The surface that the binder covers is mostly helical, bordered by strand and loop, and mixes charged with hydrophobic side chains. It belongs to a DUF1499 domain-containing protein from Rhodohalobacter sp., and the binder is a nanobody. Every structure and outcome here is computed; none is measured.

Target sequence: MAVYFPLQGSQTSDIPSNPQMHPDIEECPDSPNCIVVSKRFETEADQLYEFLEKAIADLNPHESEADLSELKIKSVFKIPLFGFKDDVLAIVEADGANSVVHIKSSSRVGYSDLGVNRRRVKKIFRKLESYLIVLNNSD

Starting nanobody: QVQLQESGGGLVQAGGSLRLSCAVSGITFSRALLYWYRQAPGKQRELVAIILLSGRTQYADSAKGRFTISRDNTKNTVYLQMDNLKPEDTAVYYCNATGSAKDYWGQGTQVTVSS

Backbone model:
Amino acid sequence: MAVYFPLQGSQTSDIPSNPQMHPDIEECPDSPNCIVVSKRFETEADQLYEFLEKAIADLNPHESEADLSELKIKSVFKIPLFGFKDDVLAIVEADGANSVVHIKSSSRVGYSDLGVNRRRVKKIFRKLESYLIVLNNSD
Amino acid sequence: QVQLQESGGGLVQAGGSLRLSCAVSGITFSRALLYWYRQAPGKQRELVAIILLSGRTQYADSAKGRFTISRDNTKNTVYLQMDNLKPEDTAVYYCNATGSAKDYWGQGTQVTVSS
Repeated sequence: MAVYFPLQGSQTSDIPSNPQMHPDIEECPDSPNCIVVSKRFETEADQLYEFLEKAIADLNPHESEADLSELKIKSVFKIPLFGFKDDVLAIVEADGANSVVHIKSSSRVGYSDLGVNRRRVKKIFRKLESYLIVLNNSD
Repeated sequence: QVQLQESGGGLVQAGGSLRLSCAVSGITFSRALLYWYRQAPGKQRELVAIILLSGRTQYADSAKGRFTISRDNTKNTVYLQMDNLKPEDTAVYYCNATGSAKDYWGQGTQVTVSS
């Protein structure tokens, strides 16, 4: 079962819980073009990381690097025209037999992103959850 | 750079078997996430099989019990063994590898199953 933990009060969750912000993720400035979302999953961290890596890859980032030893993914998404760039930092943190995904998505320049970073994070979680459904059904 | 080369497709009669291979280079294969997809004419590309880094495998309902995905890290190759093939399995089969959160695709290999 997937649980959302709102960090900036922008989301509601069926199971209220507020995990601590990951120390390697800086808080967003007071700007609509930056969002941080954390979500808890009842899946062990290594397996969640594999599906998270695939979920991010499905969105076709311009640049990306993954660090399996730290369960981190850094990606750059390129906005059409003039090469504007958004940065994504995703980290999986173990929580006993479960795990927490922290995703920050932010624009390098400007103030308003017309909701692009929020929609990207929603897409990542939607894809991640779809892969988790396939895994559970194959048991 | 990264290259994926499928082989092993072809024409086979219903009930027959084929083994697809996908040779992968340009990424660290032992840490690559490996999938097989297929696309029939006029349809969207669909997931067929997954092999996780742990070695666990998962299949689309249409493939369960007939298809087996496997990997050989010494040959940098992922396989799809397809048994008891049916005409509805006719499609272009694509190898997919994900490394460093980037997707790479082969050009596909045609599988045609005649009745």

Residues are numbered sequentially along each chain, not by an antibody scheme. Each variant is compared with the baseline, the best design so far.

Q: What happens with L to P at position 33 and Y to E at 35 in CDR1, plus N to M at 96 in CDR3?

A: The variant is a far poorer predicted binder, with no reliable placement on the target. In the baseline, binder L33 rests against target E50 and E53, while binder Y35 lies against target K54 and N96 hydrogen-bonds to it. Disturbing both partners of that lysine may be costly, but the edits cannot be separated.

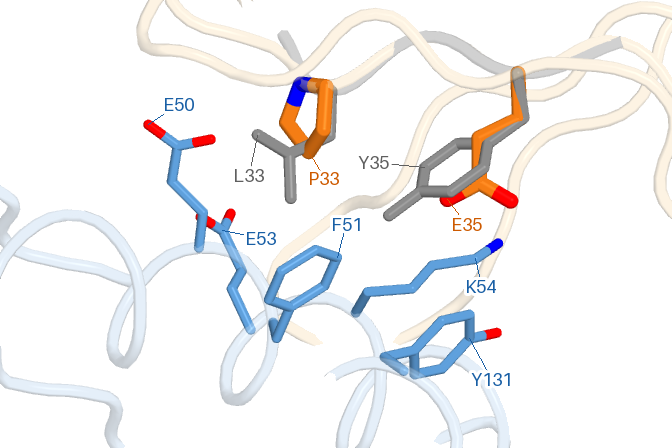
L to P at 33 and Y to E at 35, laid onto the baseline pose near target E50, E53 and K54, with old side chains gray, new ones orange and target residues blue. These views use one predicted model apiece and draw its polar contacts as dashes; the description keeps to bonds found in a majority of the models.

Q: How about L to N at position 33 with A to W at 101 in CDR3?

A: The pair is computed to be strongly unfavorable and yields no dependable pose. Binder A101 touches target I56 and makes a backbone hydrogen bond to E53. Tryptophan may not fit there, though losing the leucine could also matter.

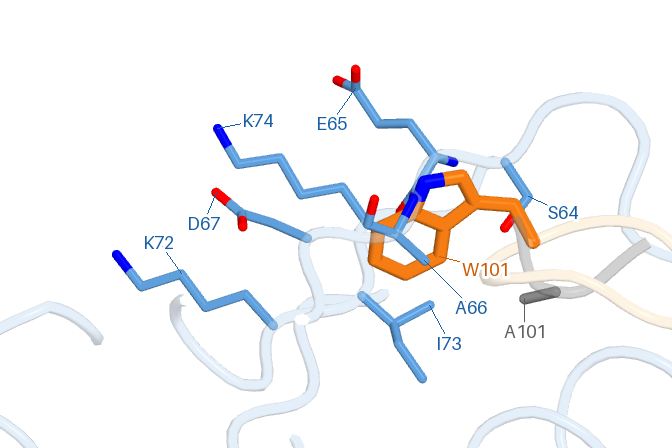
A to W at 101, laid onto the baseline pose near target S64, E65, A66 and I73.

Q: And Y to S at position 35 with T to L at 98 in CDR3?

A: This is a much poorer predicted binder, and its position is uncertain. Both original residues lie against target K54, so removing a ring and adding a larger hydrophobic group plausibly spoils the fit around it.

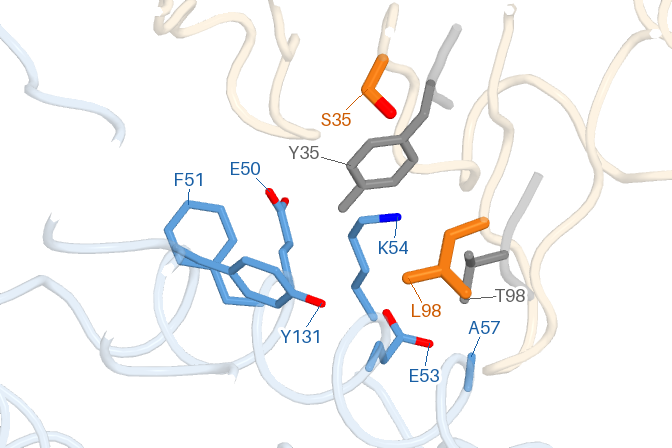
T to L at 98 and Y to S at 35, near target E53, K54 and Y131.

Q: What does S to N at position 100 in CDR3 do?

A: It is computed to be strongly favorable, and the variant becomes the baseline. Asparagine keeps the serine's backbone hydrogen bonds to target E53 and S64, and adds contact with E65 and a hydrogen bond to the backbone of A66. The longer polar side chain seems to fasten CDR3 to the target's strand.

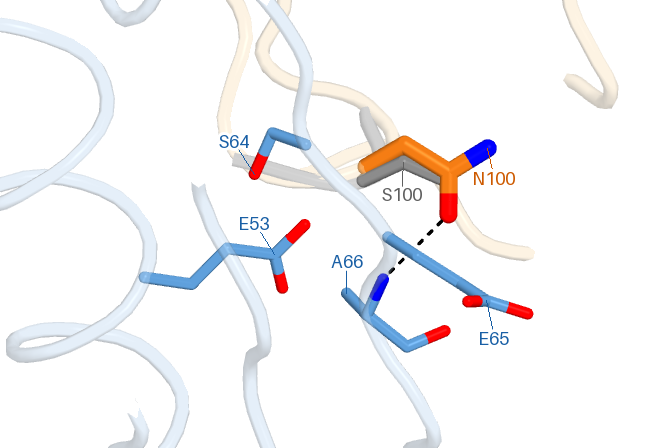
S to N at 100, with target E53, S64, E65 and A66.

Q: What comes of L to Y at position 33, T to E at 98 and A to W at 101?

A: The result is a far poorer predicted binder that cannot be placed reliably. Binder L33 and T98 both adjoin target E53, which a new glutamate might repel. Crowding by either ring is also possible.

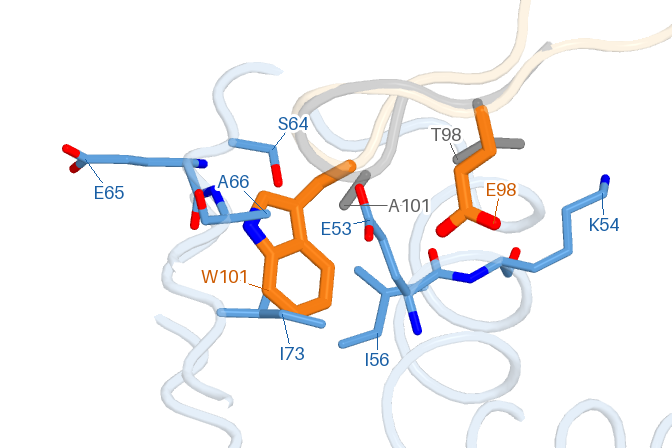
A to W at 101 and T to E at 98, laid onto the baseline pose near target E53, K54 and I56.

Q: How does D to K at position 103 in CDR3 fare?

A: The charge reversal is computed to be highly unfavorable, leaving no trustworthy pose. Binder D103 forms a salt bridge with target K54, touches A57 and sits near the like-charged D58. Lysine might suit D58, but repulsion from K54 apparently counts for more.

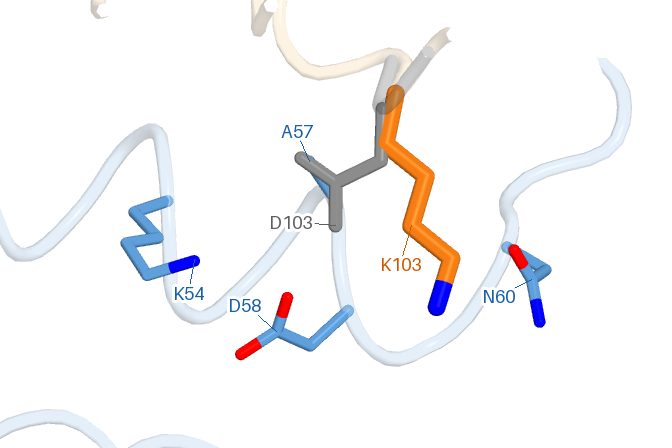
D to K at 103, near target K54, A57, D58 and N60.

Q: What about A to R at position 101?

A: This edit alone gives a much poorer predicted binder with no settled pose. The alanine fits against target I56, and arginine is probably too large, as tryptophan may have been.

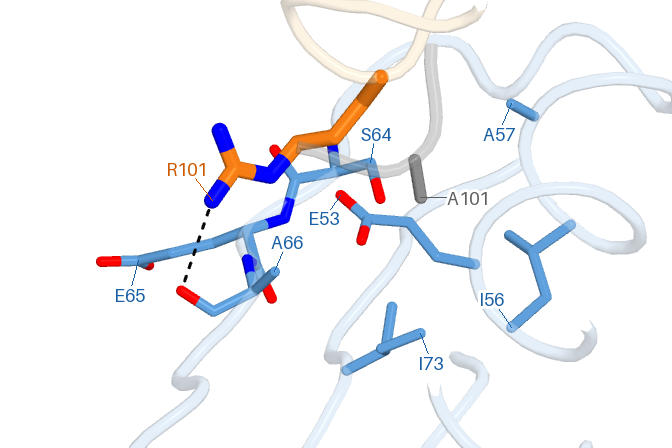
A to R at 101, near target E53, I56 and S64.

Q: And N to K at position 96?

A: It is computed to be very unfavorable, and the binder cannot be confidently positioned. A hydrogen-bond partner of target K54 gives way to a positive charge, which likely repels it.

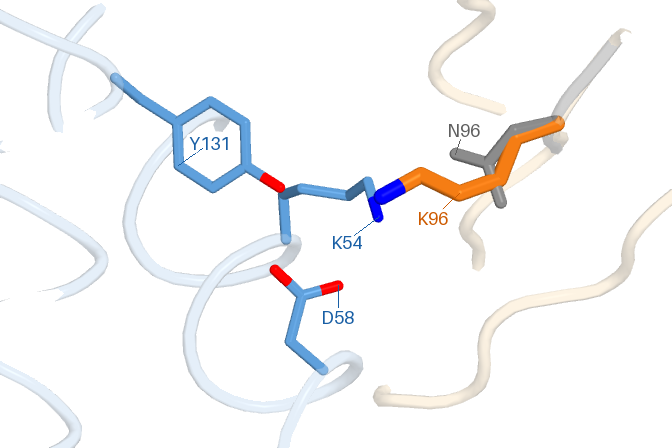
N to K at 96, laid onto the baseline pose near target K54, D58 and Y131.

Q: What follows from D to V at position 103?

A: The variant is a poorer predicted binder. Valine still touches target A57 but loses the salt bridge to K54, and binder A101 loses contact with target I56. A nonpolar group offers the lysine no partner, yet presumably costs less than a repelling one.

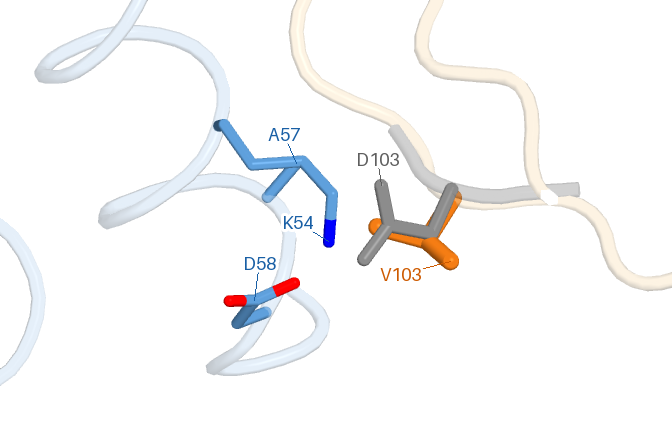
D to V at 103, with target K54, A57 and D58.

Q: What if I to L at position 50 and R to D at 56, both in CDR2, join D to F at 103?

A: Together they are computed to be strongly unfavorable, with no credible pose. In the baseline, binder I50 touches target F51, and binder R56 and D103 form salt bridges with target E44 and K54 respectively. Neither bridge can survive these edits, a plausible cause.

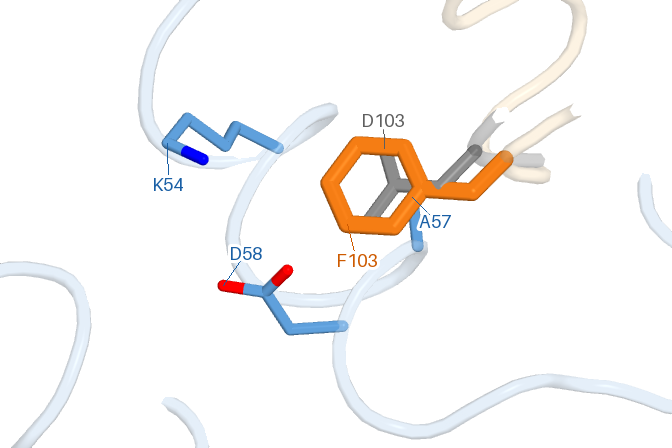
D to F at 103, near target K54, A57 and D58.

Q: How do L to F at position 53 in CDR2 and N to G at 100 fare?

A: They make a far poorer predicted binder whose placement is unresolved. Binder L53 leans on target E50 and makes a backbone hydrogen bond to it. The ring may disturb that, while glycine lacks the side chain that reached target E65 and A66.

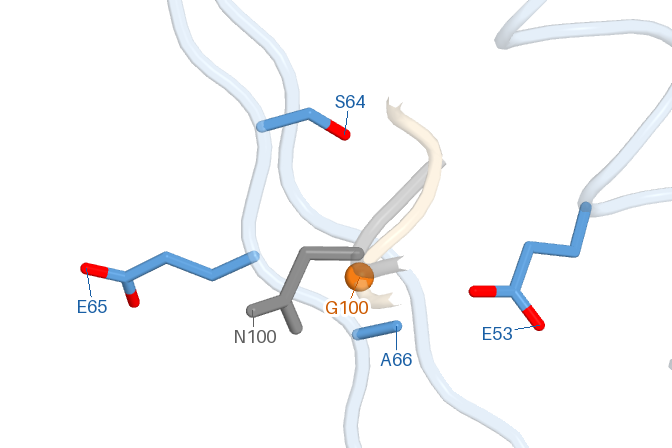
N to G at 100, near target E53, S64, E65 and A66.

Q: What about Q to H at position 58 in CDR2, with G to Y at 99 and K to L at 102 in CDR3?

A: The variant is a better predicted binder, and all three edits carry forward. Histidine keeps contact with target L135 and S138 and adds a hydrogen bond to S138. Leucine trades a hydrogen bond to the backbone of target H62 for packing against P61, still touching S64. Tyrosine, like the glycine, only grazes target E53. No edit can be credited alone.

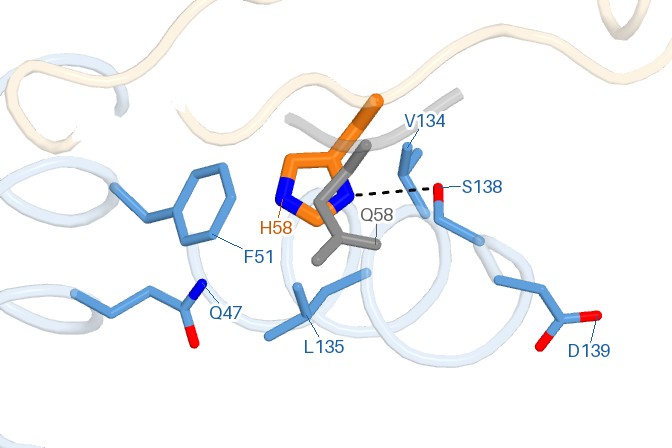
Q to H at 58, near target V134, L135 and S138.

Q: What happens with R to K at position 56 and H to A at 58?

A: The pair is computed to be favorable and enters the baseline. Where arginine by now only brushes target Q47 and L135, lysine lies against L135 and forms a salt bridge with D139. Alanine gives up target S138 but touches V134 and L135. Binder L47 and I50 also gain contact with target V134, and I50 with F51, suggesting closer seating on this hydrophobic patch.

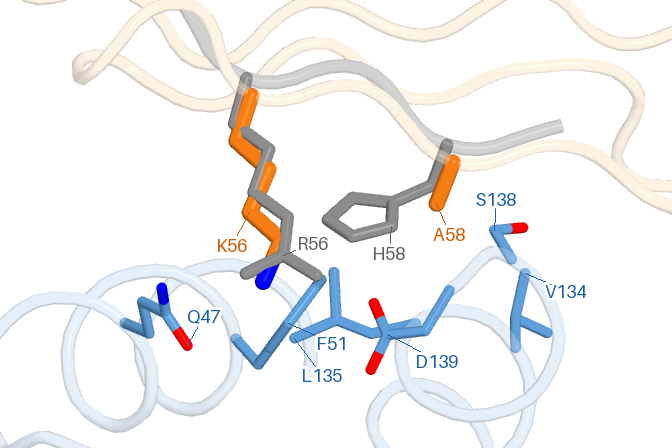
H to A at 58 and R to K at 56, near target V134, L135 and D139.

Q: And T to A at position 57 in CDR2?

A: Predicted binding is about the same, so the baseline stays. Either residue only skims target S138, and a new contact between binder K64 and target N137 brings no clear benefit.

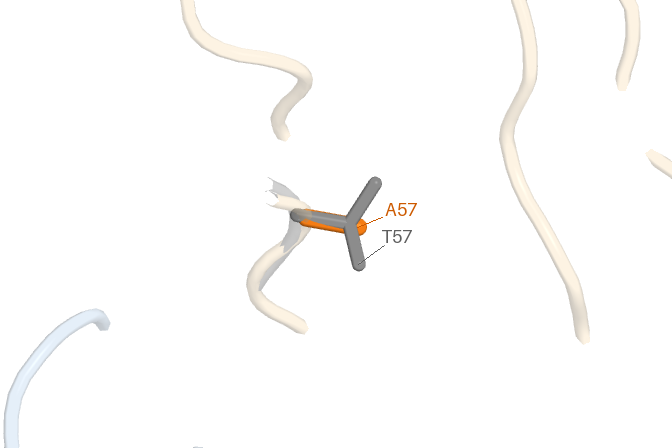
T to A at 57, with no target residue close enough to be drawn.

Q: What comes of K to N at position 56, Y to H at 99 and D to N at 103?

A: The set is computed to be neutral and is not kept. Position 56 loses target L135 and D139, while 99 still hardly meets the target. Binder N103 replaces its salt bridge with hydrogen bonds to target K54, D58 and the backbone of A57, and binder Y37 gains one to K54. Gains and losses may cancel.

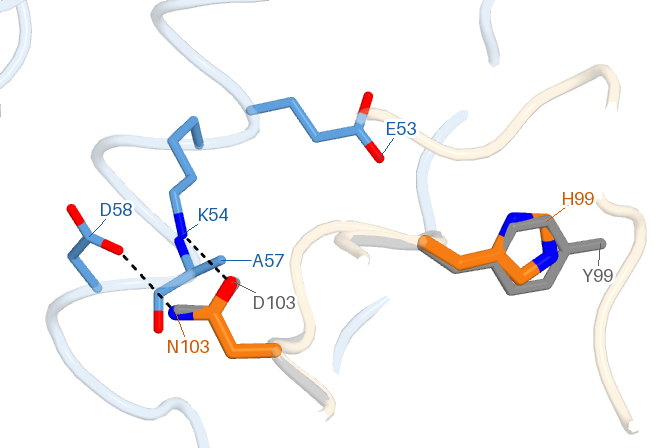
D to N at 103 and Y to H at 99, near target E53, K54, A57 and D58.

Q: How about L to I at position 53, A to V at 58 and D to Q at 103?

A: This is an equally good predicted binder, leaving the baseline in place. Isoleucine keeps the contacts with target E50, and valine adds S138. Glutamine hydrogen-bonds to target K54, N60 and the backbone of A57, again suggesting that an amide can stand in for aspartate. However, binder L47 loses target Y131, and binder I50 loses F51 and V134.

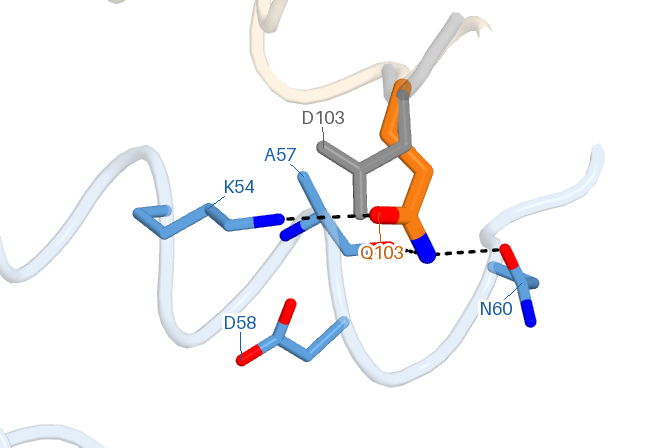
D to Q at 103, with target K54, A57, D58 and N60.

Q: What does L to F at position 102 do?

A: It is computed to make little difference and is not adopted. The ring adds target H62 and E63 to P61 and S64, but binder A101 loses target I56, perhaps offsetting the gain.

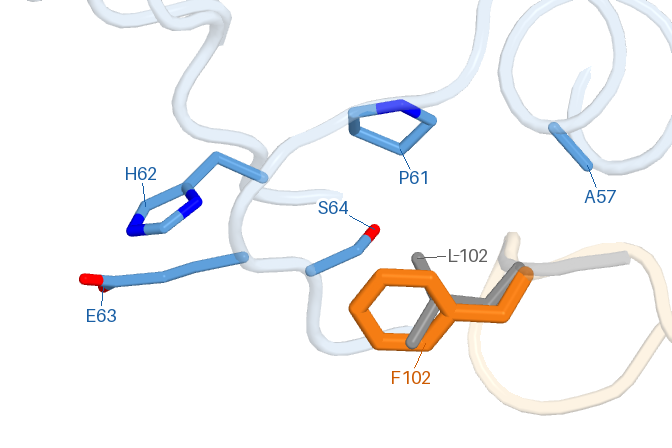
L to F at 102, with target P61, H62, E63 and S64.

Q: What about Y to F at position 59 in CDR2, N to F at 96 and Y to F at 99?

A: The variant is a much poorer predicted binder. F96 touches target K54 but cannot hydrogen-bond to it, and F99 remains peripheral. Position 59 loses its backbone hydrogen bond to target S138, which removing a hydroxyl does not directly explain. Binder Y37 and L47 both lose target Y131, and L47 loses V134, so the interface may have shifted.

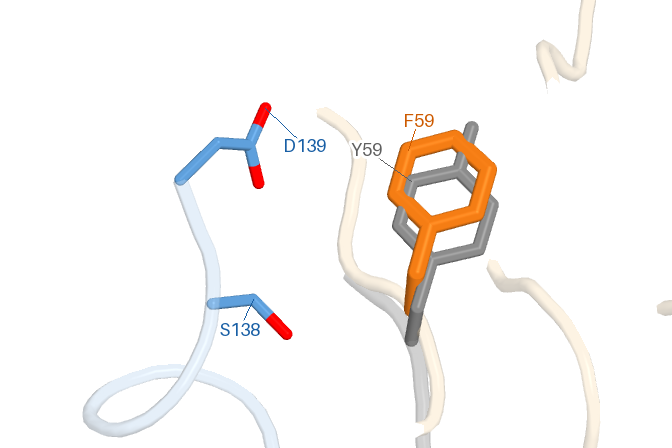
Y to F at 59, near target S138 and D139.

The best design overall carries K56, A58, Y99, N100 and L102. It is a far better predicted binder than the start, with a confidently modelled interface.

Final nanobody: QVQLQESGGGLVQAGGSLRLSCAVSGITFSRALLYWYRQAPGKQRELVAIILLSGKTAYADSAKGRFTISRDNTKNTVYLQMDNLKPEDTAVYYCNATYNALDYWGQGTQVTVSS

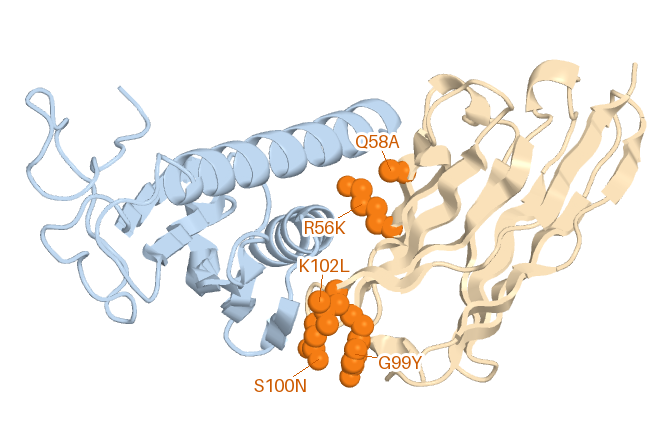
The final complex, with the target pale blue, the binder pale orange and side chains that differ from the start as orange spheres.

The predictions favor surrounding target K54 with binder Y35, T98, N96 and an aspartate or amide at 103. They disfavor lysine at 96 or 103, and every variant with a hydrophobic residue at either is a poorer predicted binder. Along the target's strand, they favor asparagine at 100, a small residue at 101 and, less certainly, leucine or phenylalanine at 102 against target P61.

Elsewhere, the favored designs keep binder L33 and an aliphatic residue at 53 against target E50. They cover target F51, Y131, V134 and L135 with binder L47, I50, L52 and a small nonpolar residue at 58. Lysine at 56 suits target D139 but appears replaceable. The main things to avoid are bulk at 101 and positive charge or lost hydrogen bonding beside target K54.